# Shaping an antibody interface for the harmonin PDZ domain

The target is the PDZ domain of bovine harmonin: DVRLLRVKKEGALDLALEGGVDSPIGKVVVSAVYEGGAAERHGGIVKGDEIMAINGKIVTDYTLAEAEAALQKAWNQGDWIDLVV

The starting antibody Fv, with heavy chain (HC) and light chain (LC) each numbered sequentially: VH: EVQLVQSGAEVKKPGASVKVSCKASGYTFTDEEMSWVRQAPGQRLEWMGYIDPKSGGTKYNEKFTGRVTITRDTSASTAYMELSSLRSEDTAVYYCARRNLDYRENLPGVLDYWGQGTLVTVSS VL: DIQMTQSPSSLSASVGDRVTITCRASQDILNLLNWYQQKPGKAPKLLLYYASNLQSGVPSRFSGSGSGTDYTLTISSLQPEDFATYFCQQFFSTPFTFGGGTKVEIK

Here is the predicted structure of the unmutated complex.
Amino acid sequence: DVRLLRVKKEGALDLALEGGVDSPIGKVVVSAVYEGGAAERHGGIVKGDEIMAINGKIVTDYTLAEAEAALQKAWNQGDWIDLVV
Amino acid sequence: EVQLVQSGAEVKKPGASVKVSCKASGYTFTDEEMSWVRQAPGQRLEWMGYIDPKSGGTKYNEKFTGRVTITRDTSASTAYMELSSLRSEDTAVYYCARRNLDYRENLPGVLDYWGQGTLVTVSS
Amino acid sequence: DIQMTQSPSSLSASVGDRVTITCRASQDILNLLNWYQQKPGKAPKLLLYYASNLQSGVPSRFSGSGSGTDYTLTISSLQPEDFATYFCQQFFSTPFTFGGGTKVEIK
Repeated sequence: DVRLLRVKKEGALDLALEGGVDSPIGKVVVSAVYEGGAAERHGGIVKGDEIMAINGKIVTDYTLAEAEAALQKAWNQGDWIDLVV
Repeated sequence: EVQLVQSGAEVKKPGASVKVSCKASGYTFTDEEMSWVRQAPGQRLEWMGYIDPKSGGTKYNEKFTGRVTITRDTSASTAYMELSSLRSEDTAVYYCARRNLDYRENLPGVLDYWGQGTLVTVSS
Repeated sequence: DIQMTQSPSSLSASVGDRVTITCRASQDILNLLNWYQQKPGKAPKLLLYYASNLQSGVPSRFSGSGSGTDYTLTISSLQPEDFATYFCQQFFSTPFTFGGGTKVEIK
């Protein structure tokens, strides 16, 4: 079940990732949604969700490091980030 | 009933600006993002940008960068789109459209209610 | 930008015909695709969203399918009020882009 989620930039994102194509998981997944952050306030992102795209860039074949860099780059630009999960 | 009522047709010369209004009723204006979409005669629809009426934050199609400004007046439940430095290829019908409010999806790109359209003609 | 290519650009059909319209995206859009109907002089009307979900008030003869880059709108039994132009639109990423449209005409 694929969803486009728009996370408004207020404070820190506070979203942790794990996995990546370079791991036994083989995909990029949410490992934690920390209290008080923008991801928690959105409410549509939960632990275990696969991250499929960040600001329209498909990340399903990314290593964890590449996905984390993409997320940080997206967070540093504009008023929102768009995640497909 | 949700209604989006737009301002009337405009005739402009190249180089001028146009500001189209879109008055919303039948829902809480600040709850839903508003997009602007245009359609030149015989051409496909073209998304121009949207505004979050609560914050005033915007996102624009980069094709229009520097020429389009989307604003709103929350007390009047009205969104505005201003296009500057008009050219003949800007002749089109301009629509406001509200995102689908189905709360579970949070889907800004799904447009379920549209204004009646505003014809802007740019001719010298 | 994600390009949306519709085919055919126009078709002629009779009342009762099964009509199929296709839309191809320049990249995987993960089912984040809508279909709209537009009659002359009117604003578009949302028919289907998220590739296959029927908008409230839209007749069940309209259906959508597809995944990845290839999507299909089907009208199972064409009615007189269905003669219009149909557009797909991706909402995977901004700018949200539309297909060129398919005009369905009476034969």

All structures and binding effects here are computed predictions, not measurements.

## HC loops and the target's His42 and Trp80

The first candidate carries HC Ser55→Asp + HC Tyr103→Trp. What this pair does, basically, is reduce predicted binding. Ser55 only grazes target Lys8, and Tyr103 has no stable partner. The mutant cannot be placed reliably, so its contacts offer no explanation. The starting design remains the template, the best design so far, on which each candidate is built.

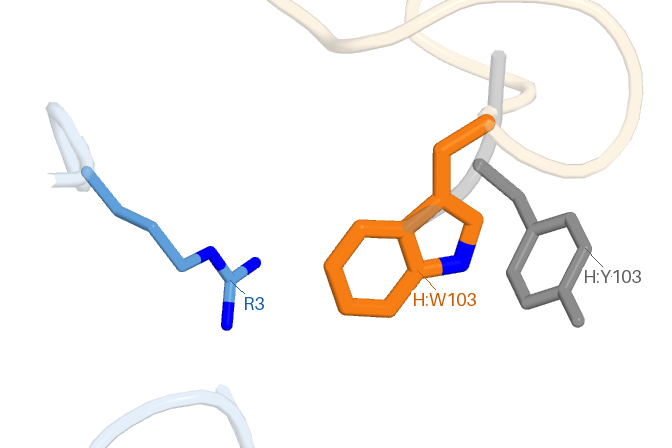
HC Tyr103→Trp overlaid on the template's pose near target Arg3, with the old side chain gray, the new one orange and target residues blue. Here and below, any dashes link polar atoms that lie close in one sampled model; a bond that most other predictions lack is treated as absent in the text.

Summary for HC Tyr103→Trp alone: a predicted setback. The binding arrangement is again uncertain. Tyr103 is not engaged in this template, so a larger ring may have nothing to rest against. The mutation is dropped.

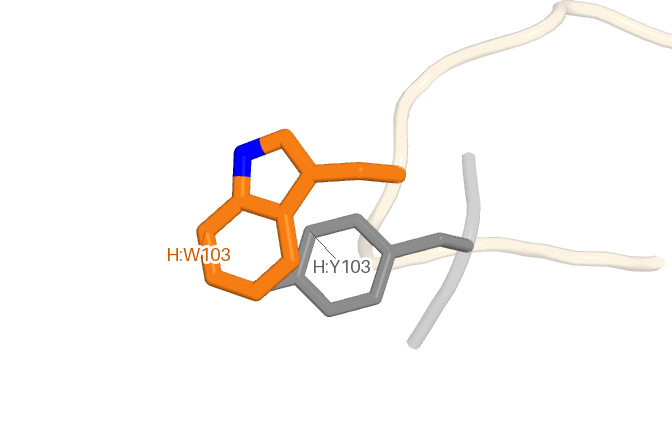
HC Tyr103→Trp overlaid on the template's pose, with no target residue near enough to draw.

Per the model, HC Gly57→Tyr + LC Ser93→Asp probably boosts affinity. In CDR-H2, Gly57 merely brushes target Asp79 and Trp80, whereas tyrosine supplies a ring that lies against Trp80. In CDR-L3, Asp93 makes fuller contact with target Gly56 than serine does.

The antibody also shifts. HC Tyr50 loses its packing against target Arg6, while HC Tyr103 now meets target His42 and Gly43 and hydrogen-bonds to the His42 backbone. The gain could come from either mutation or from the shift they bring, and both enter the template.

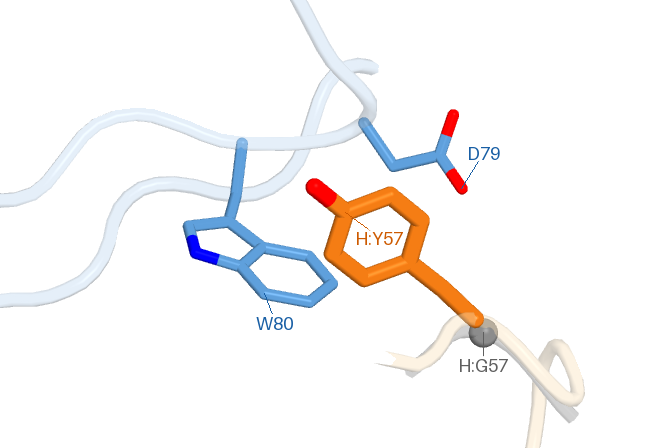
HC Gly57→Tyr beside target Asp79 and Trp80, with the earlier binder overlaid on the new pose.

What HC Tyr103→Ile does, basically, is cut predicted binding sharply. The tyrosine now covers target Leu5, His42, Gly43 and Gly44, at the end of a helix and its adjoining loop. Isoleucine yields no dependable pose, plausibly because it lacks both a broad ring and a hydrogen-bonding group. Tyr103 stays.

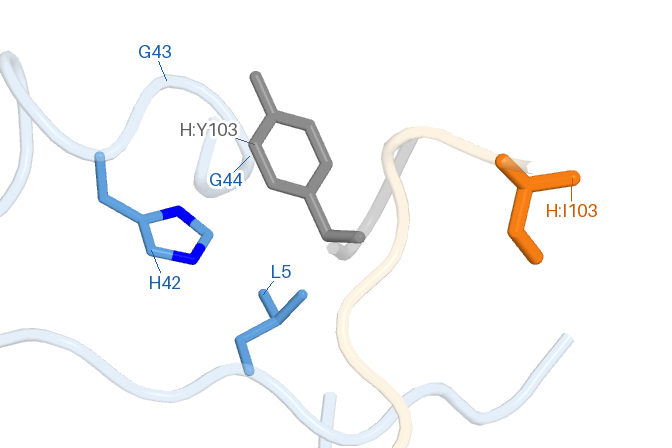
HC Tyr103→Ile overlaid on the template's pose, with target Leu5, His42, Gly43 and Gly44.

Summary for HC Asp52→Phe: a large predicted setback. This CDR-H2 aspartate touches target Trp80 and, in the starting design, forms a salt bridge with target Lys8. With phenylalanine the docking becomes uncertain. A bulky, uncharged ring may crowd a spot suited to a small acid, and the template keeps Asp52.

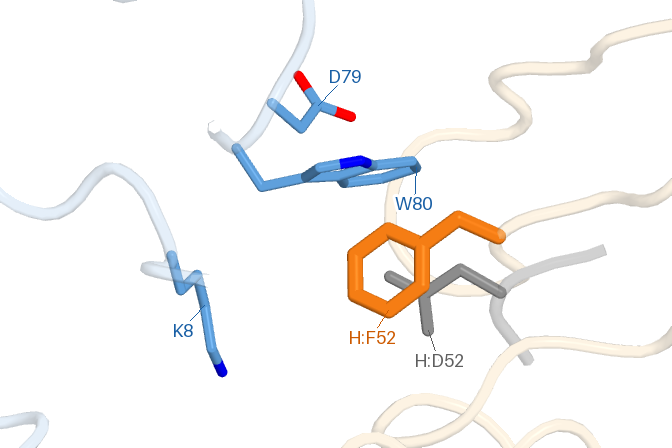
HC Asp52→Phe with target Lys8, Asp79 and Trp80.

Per the model, HC Ser55→Leu probably lowers affinity a great deal. Ser55 makes no lasting contact in this template, yet leucine leaves the complex without a clear arrangement. The contacts do not explain this, though the loop may need a small residue here. Serine is retained.

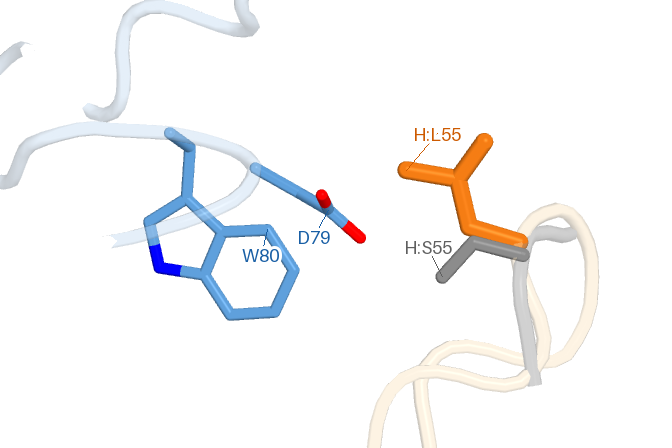
HC Ser55→Leu overlaid on the template's pose, near target Asp79 and Trp80.

## The target strand around Leu4 and Arg6

What HC Glu33→Ser + LC Leu32→Ile does, basically, is weaken predicted binding severely. In CDR-H1, Glu33 forms a salt bridge with target Arg6, which serine cannot replace. In CDR-L1, Leu32 nestles against target Leu4 and Val84, where isoleucine's earlier branch might fit differently. No reliable complex emerges, and either mutation could be responsible. Neither is kept.

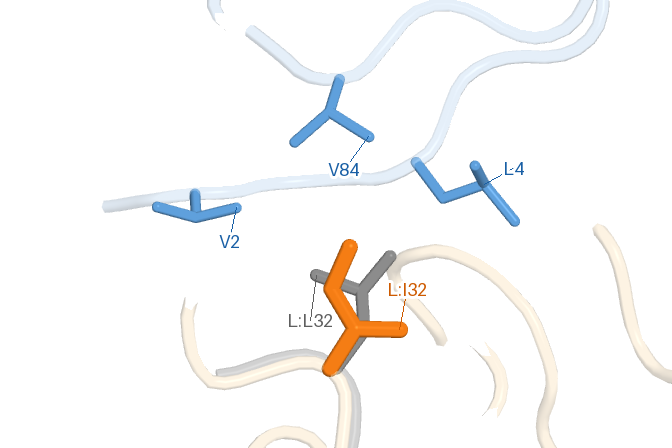
LC Leu32→Ile overlaid on the template's pose, with target Val2, Leu4 and Val84.

Summary for HC Lys54→Glu + LC Phe91→Ile: a major predicted setback. Lys54 has no consistent partner, and Phe91 only skims target Leu4. The mutant's position is unresolved, and such sparse contacts do not account for the loss. The charge reversal or the missing ring might disturb the antibody's own loops. The template is unchanged.

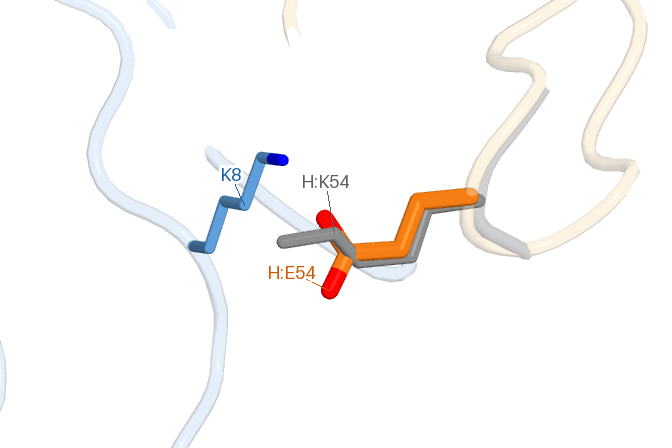
HC Lys54→Glu overlaid on the template's pose, near target Lys8.

Per the model, HC Arg99→Gln + LC Asp28→Tyr probably lowers affinity steeply. Arg99 in CDR-H3 sits near target Arg6, so glutamine should remove a repulsion, while Asp28 in CDR-L1 rests against target Ile58. The candidate nevertheless has no trustworthy pose. Arg99 may support its loop, or tyrosine may be too large at LC 28. The pair cannot tell us which, and both mutations are discarded.

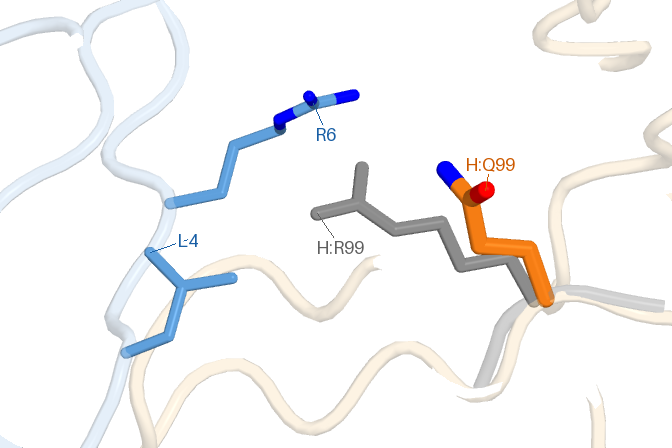
HC Arg99→Gln overlaid on the template's pose, with target Leu4 and Arg6.

What HC Pro108→Ser does, basically, is boost predicted binding. The CDR-H3 proline makes only glancing contact with target Leu4, whereas serine hydrogen-bonds to that residue's backbone. Proline cannot donate a hydrogen bond, so the gain likely comes from giving the target strand a polar partner. Ser108 joins the template.

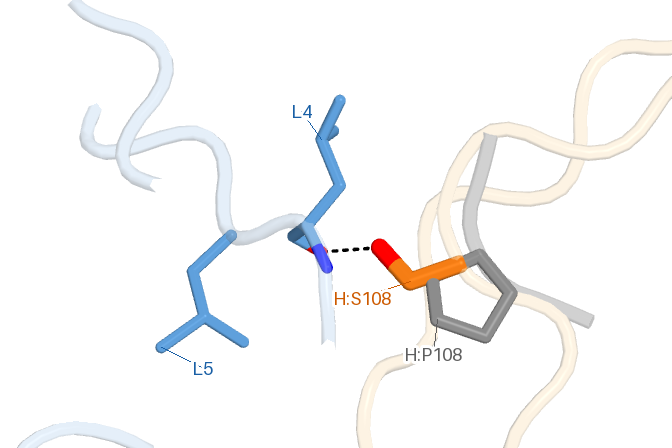
HC Pro108→Ser beside target Leu4 and Leu5.

## The His42 patch and the surroundings of Lys8

Summary for HC Glu32→Gln + HC Tyr103→Trp: a predicted improvement. Neither residue at HC 32 holds a steady contact with the target. Trp103 covers the same stretch as tyrosine, target Leu5, His42, Gly43 and Gly44, but the hydrogen bond moves from the backbone of Gly43 to that of His42.

The broader ring may suit this patch now that the loop reaches it, unlike in the starting design. Removing the charge at HC 32 could also contribute, so the credit stays with the pair. Both are carried forward.

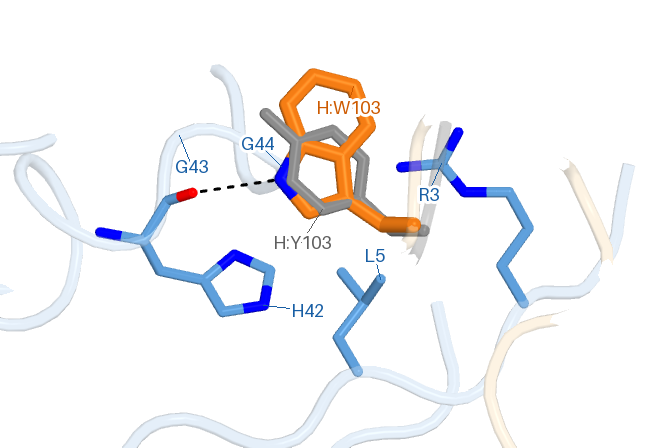
HC Tyr103→Trp with target Arg3, Leu5, His42, Gly43 and Gly44.

Per the model, HC Lys54→Glu + HC Trp103→Tyr probably lowers affinity drastically. Lys54 still lacks a stable partner, while Trp103 supplies the packing and hydrogen bond at the His42 patch. The mutant cannot be docked with any certainty. Tyrosine serves in earlier templates and Glu54 now appears in two large losses, which casts suspicion on Glu54, although it is never tested alone. Lys54 and Trp103 remain.

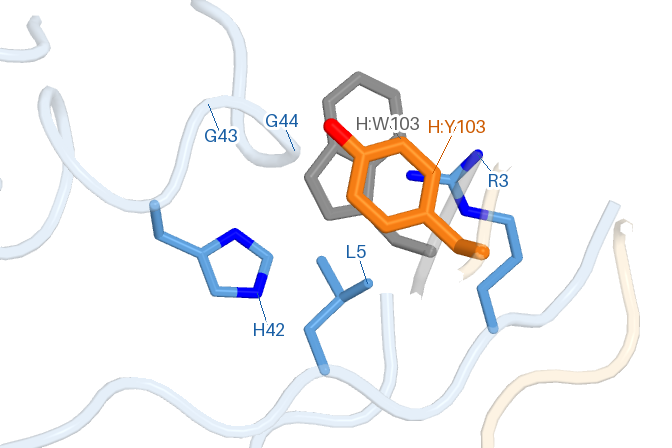
HC Trp103→Tyr overlaid on the template's pose, with target Arg3, Leu5, His42, Gly43 and Gly44.

What HC Ser55→Asp does, basically, is reduce predicted binding. Where serine has no regular contact, aspartate gains a salt bridge with target Lys8. However, it also approaches the negatively charged target Asp79, and LC Tyr50 loses its packing against target Arg3. These costs may outweigh the new bridge. Together with the leucine result, this suggests that a small, neutral residue fits best, and Ser55 stays.

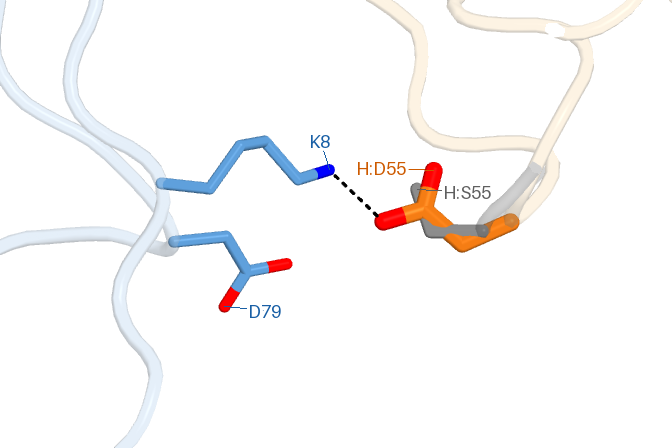
HC Ser55→Asp with target Lys8 and Asp79.

## CDR-L3 and the target's Gly56 loop

Summary for LC Phe92→Leu: a predicted improvement. Phenylalanine contacts target Ala53, Gly56 and Ile58, and leucine keeps Gly56 and Ile58. Elsewhere, LC Leu32 gains contact with target Val2, while HC Tyr50 loses a hydrogen bond to target Arg6. Leucine may reach the loop while letting the light chain settle more comfortably than the ring allows. It becomes part of the template.

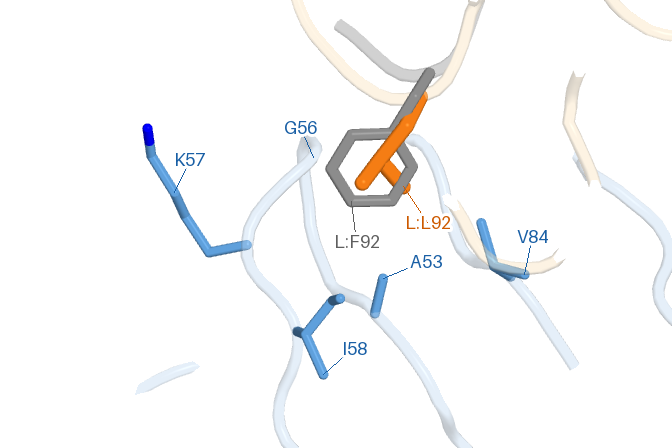
LC Phe92→Leu with target Ala53, Gly56, Lys57, Ile58 and Val84.

Per the model, LC Leu92→Val probably lowers affinity. Valine loses target Ile58 and hardly reaches Gly56, and a new contact between HC Asp52 and target Trp80 evidently does not compensate. Valine seems too short, making leucine the best fit of the three residues tried here. Leu92 stays.

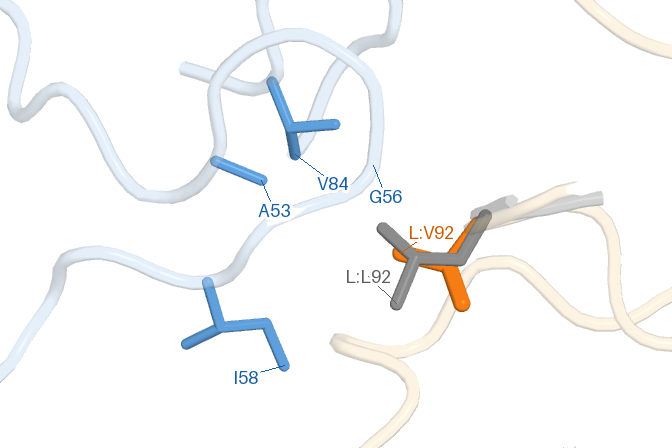
LC Leu92→Val with target Ala53, Gly56, Ile58 and Val84.

## What the target wants from a binder

The best design overall carries HC Glu32→Gln + HC Gly57→Tyr + HC Tyr103→Trp + HC Pro108→Ser + LC Phe92→Leu + LC Ser93→Asp. It is predicted to bind far better than the starting design, with a confidently modelled interface.

Its sequence is: VH: EVQLVQSGAEVKKPGASVKVSCKASGYTFTDQEMSWVRQAPGQRLEWMGYIDPKSGYTKYNEKFTGRVTITRDTSASTAYMELSSLRSEDTAVYYCARRNLDWRENLSGVLDYWGQGTLVTVSS VL: DIQMTQSPSSLSASVGDRVTITCRASQDILNLLNWYQQKPGKAPKLLLYYASNLQSGVPSRFSGSGSGTDYTLTISSLQPEDFATYFCQQFLDTPFTFGGGTKVEIK

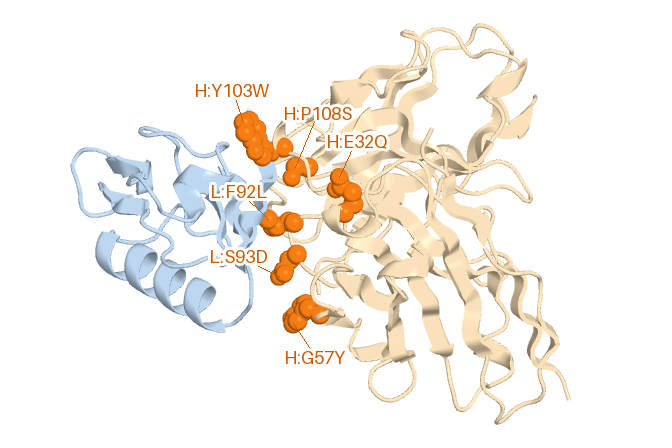
The whole final complex, with the target pale blue, the binder pale orange and side chains that differ from the start as orange spheres.

On the heavy chain, the predictions favor a large, hydrogen-bonding aromatic at position 103, provided the loop reaches target Leu5 and His42–Gly44. They also favor a small hydrogen-bond donor at 108 for the backbone of target Leu4. In the best model, Tyr50 and Tyr57 lie against target Trp80, while the acids Glu33 and Asp52 pair with target Arg6 and Lys8.

On the light chain, the favored design relies largely on leucines: Leu30 against target Met52 and Ile58, Leu32 against Val2, Leu4 and Val84, and Leu92 against Gly56 and Ile58. LC Tyr50 lies along target Val2–Leu4, and LC Asp93 forms a salt bridge with target Lys57.

The predictions argue against phenylalanine at HC 52, leucine or aspartate at HC 55, isoleucine at HC 103 and a side chain as short as valine at LC 92. They also suggest caution in removing apparent charge repulsions. HC Lys54 and Arg99 sit near target Lys8 and Arg6 in the best design, yet every candidate that replaces either one, always alongside another mutation, is predicted to bind far worse.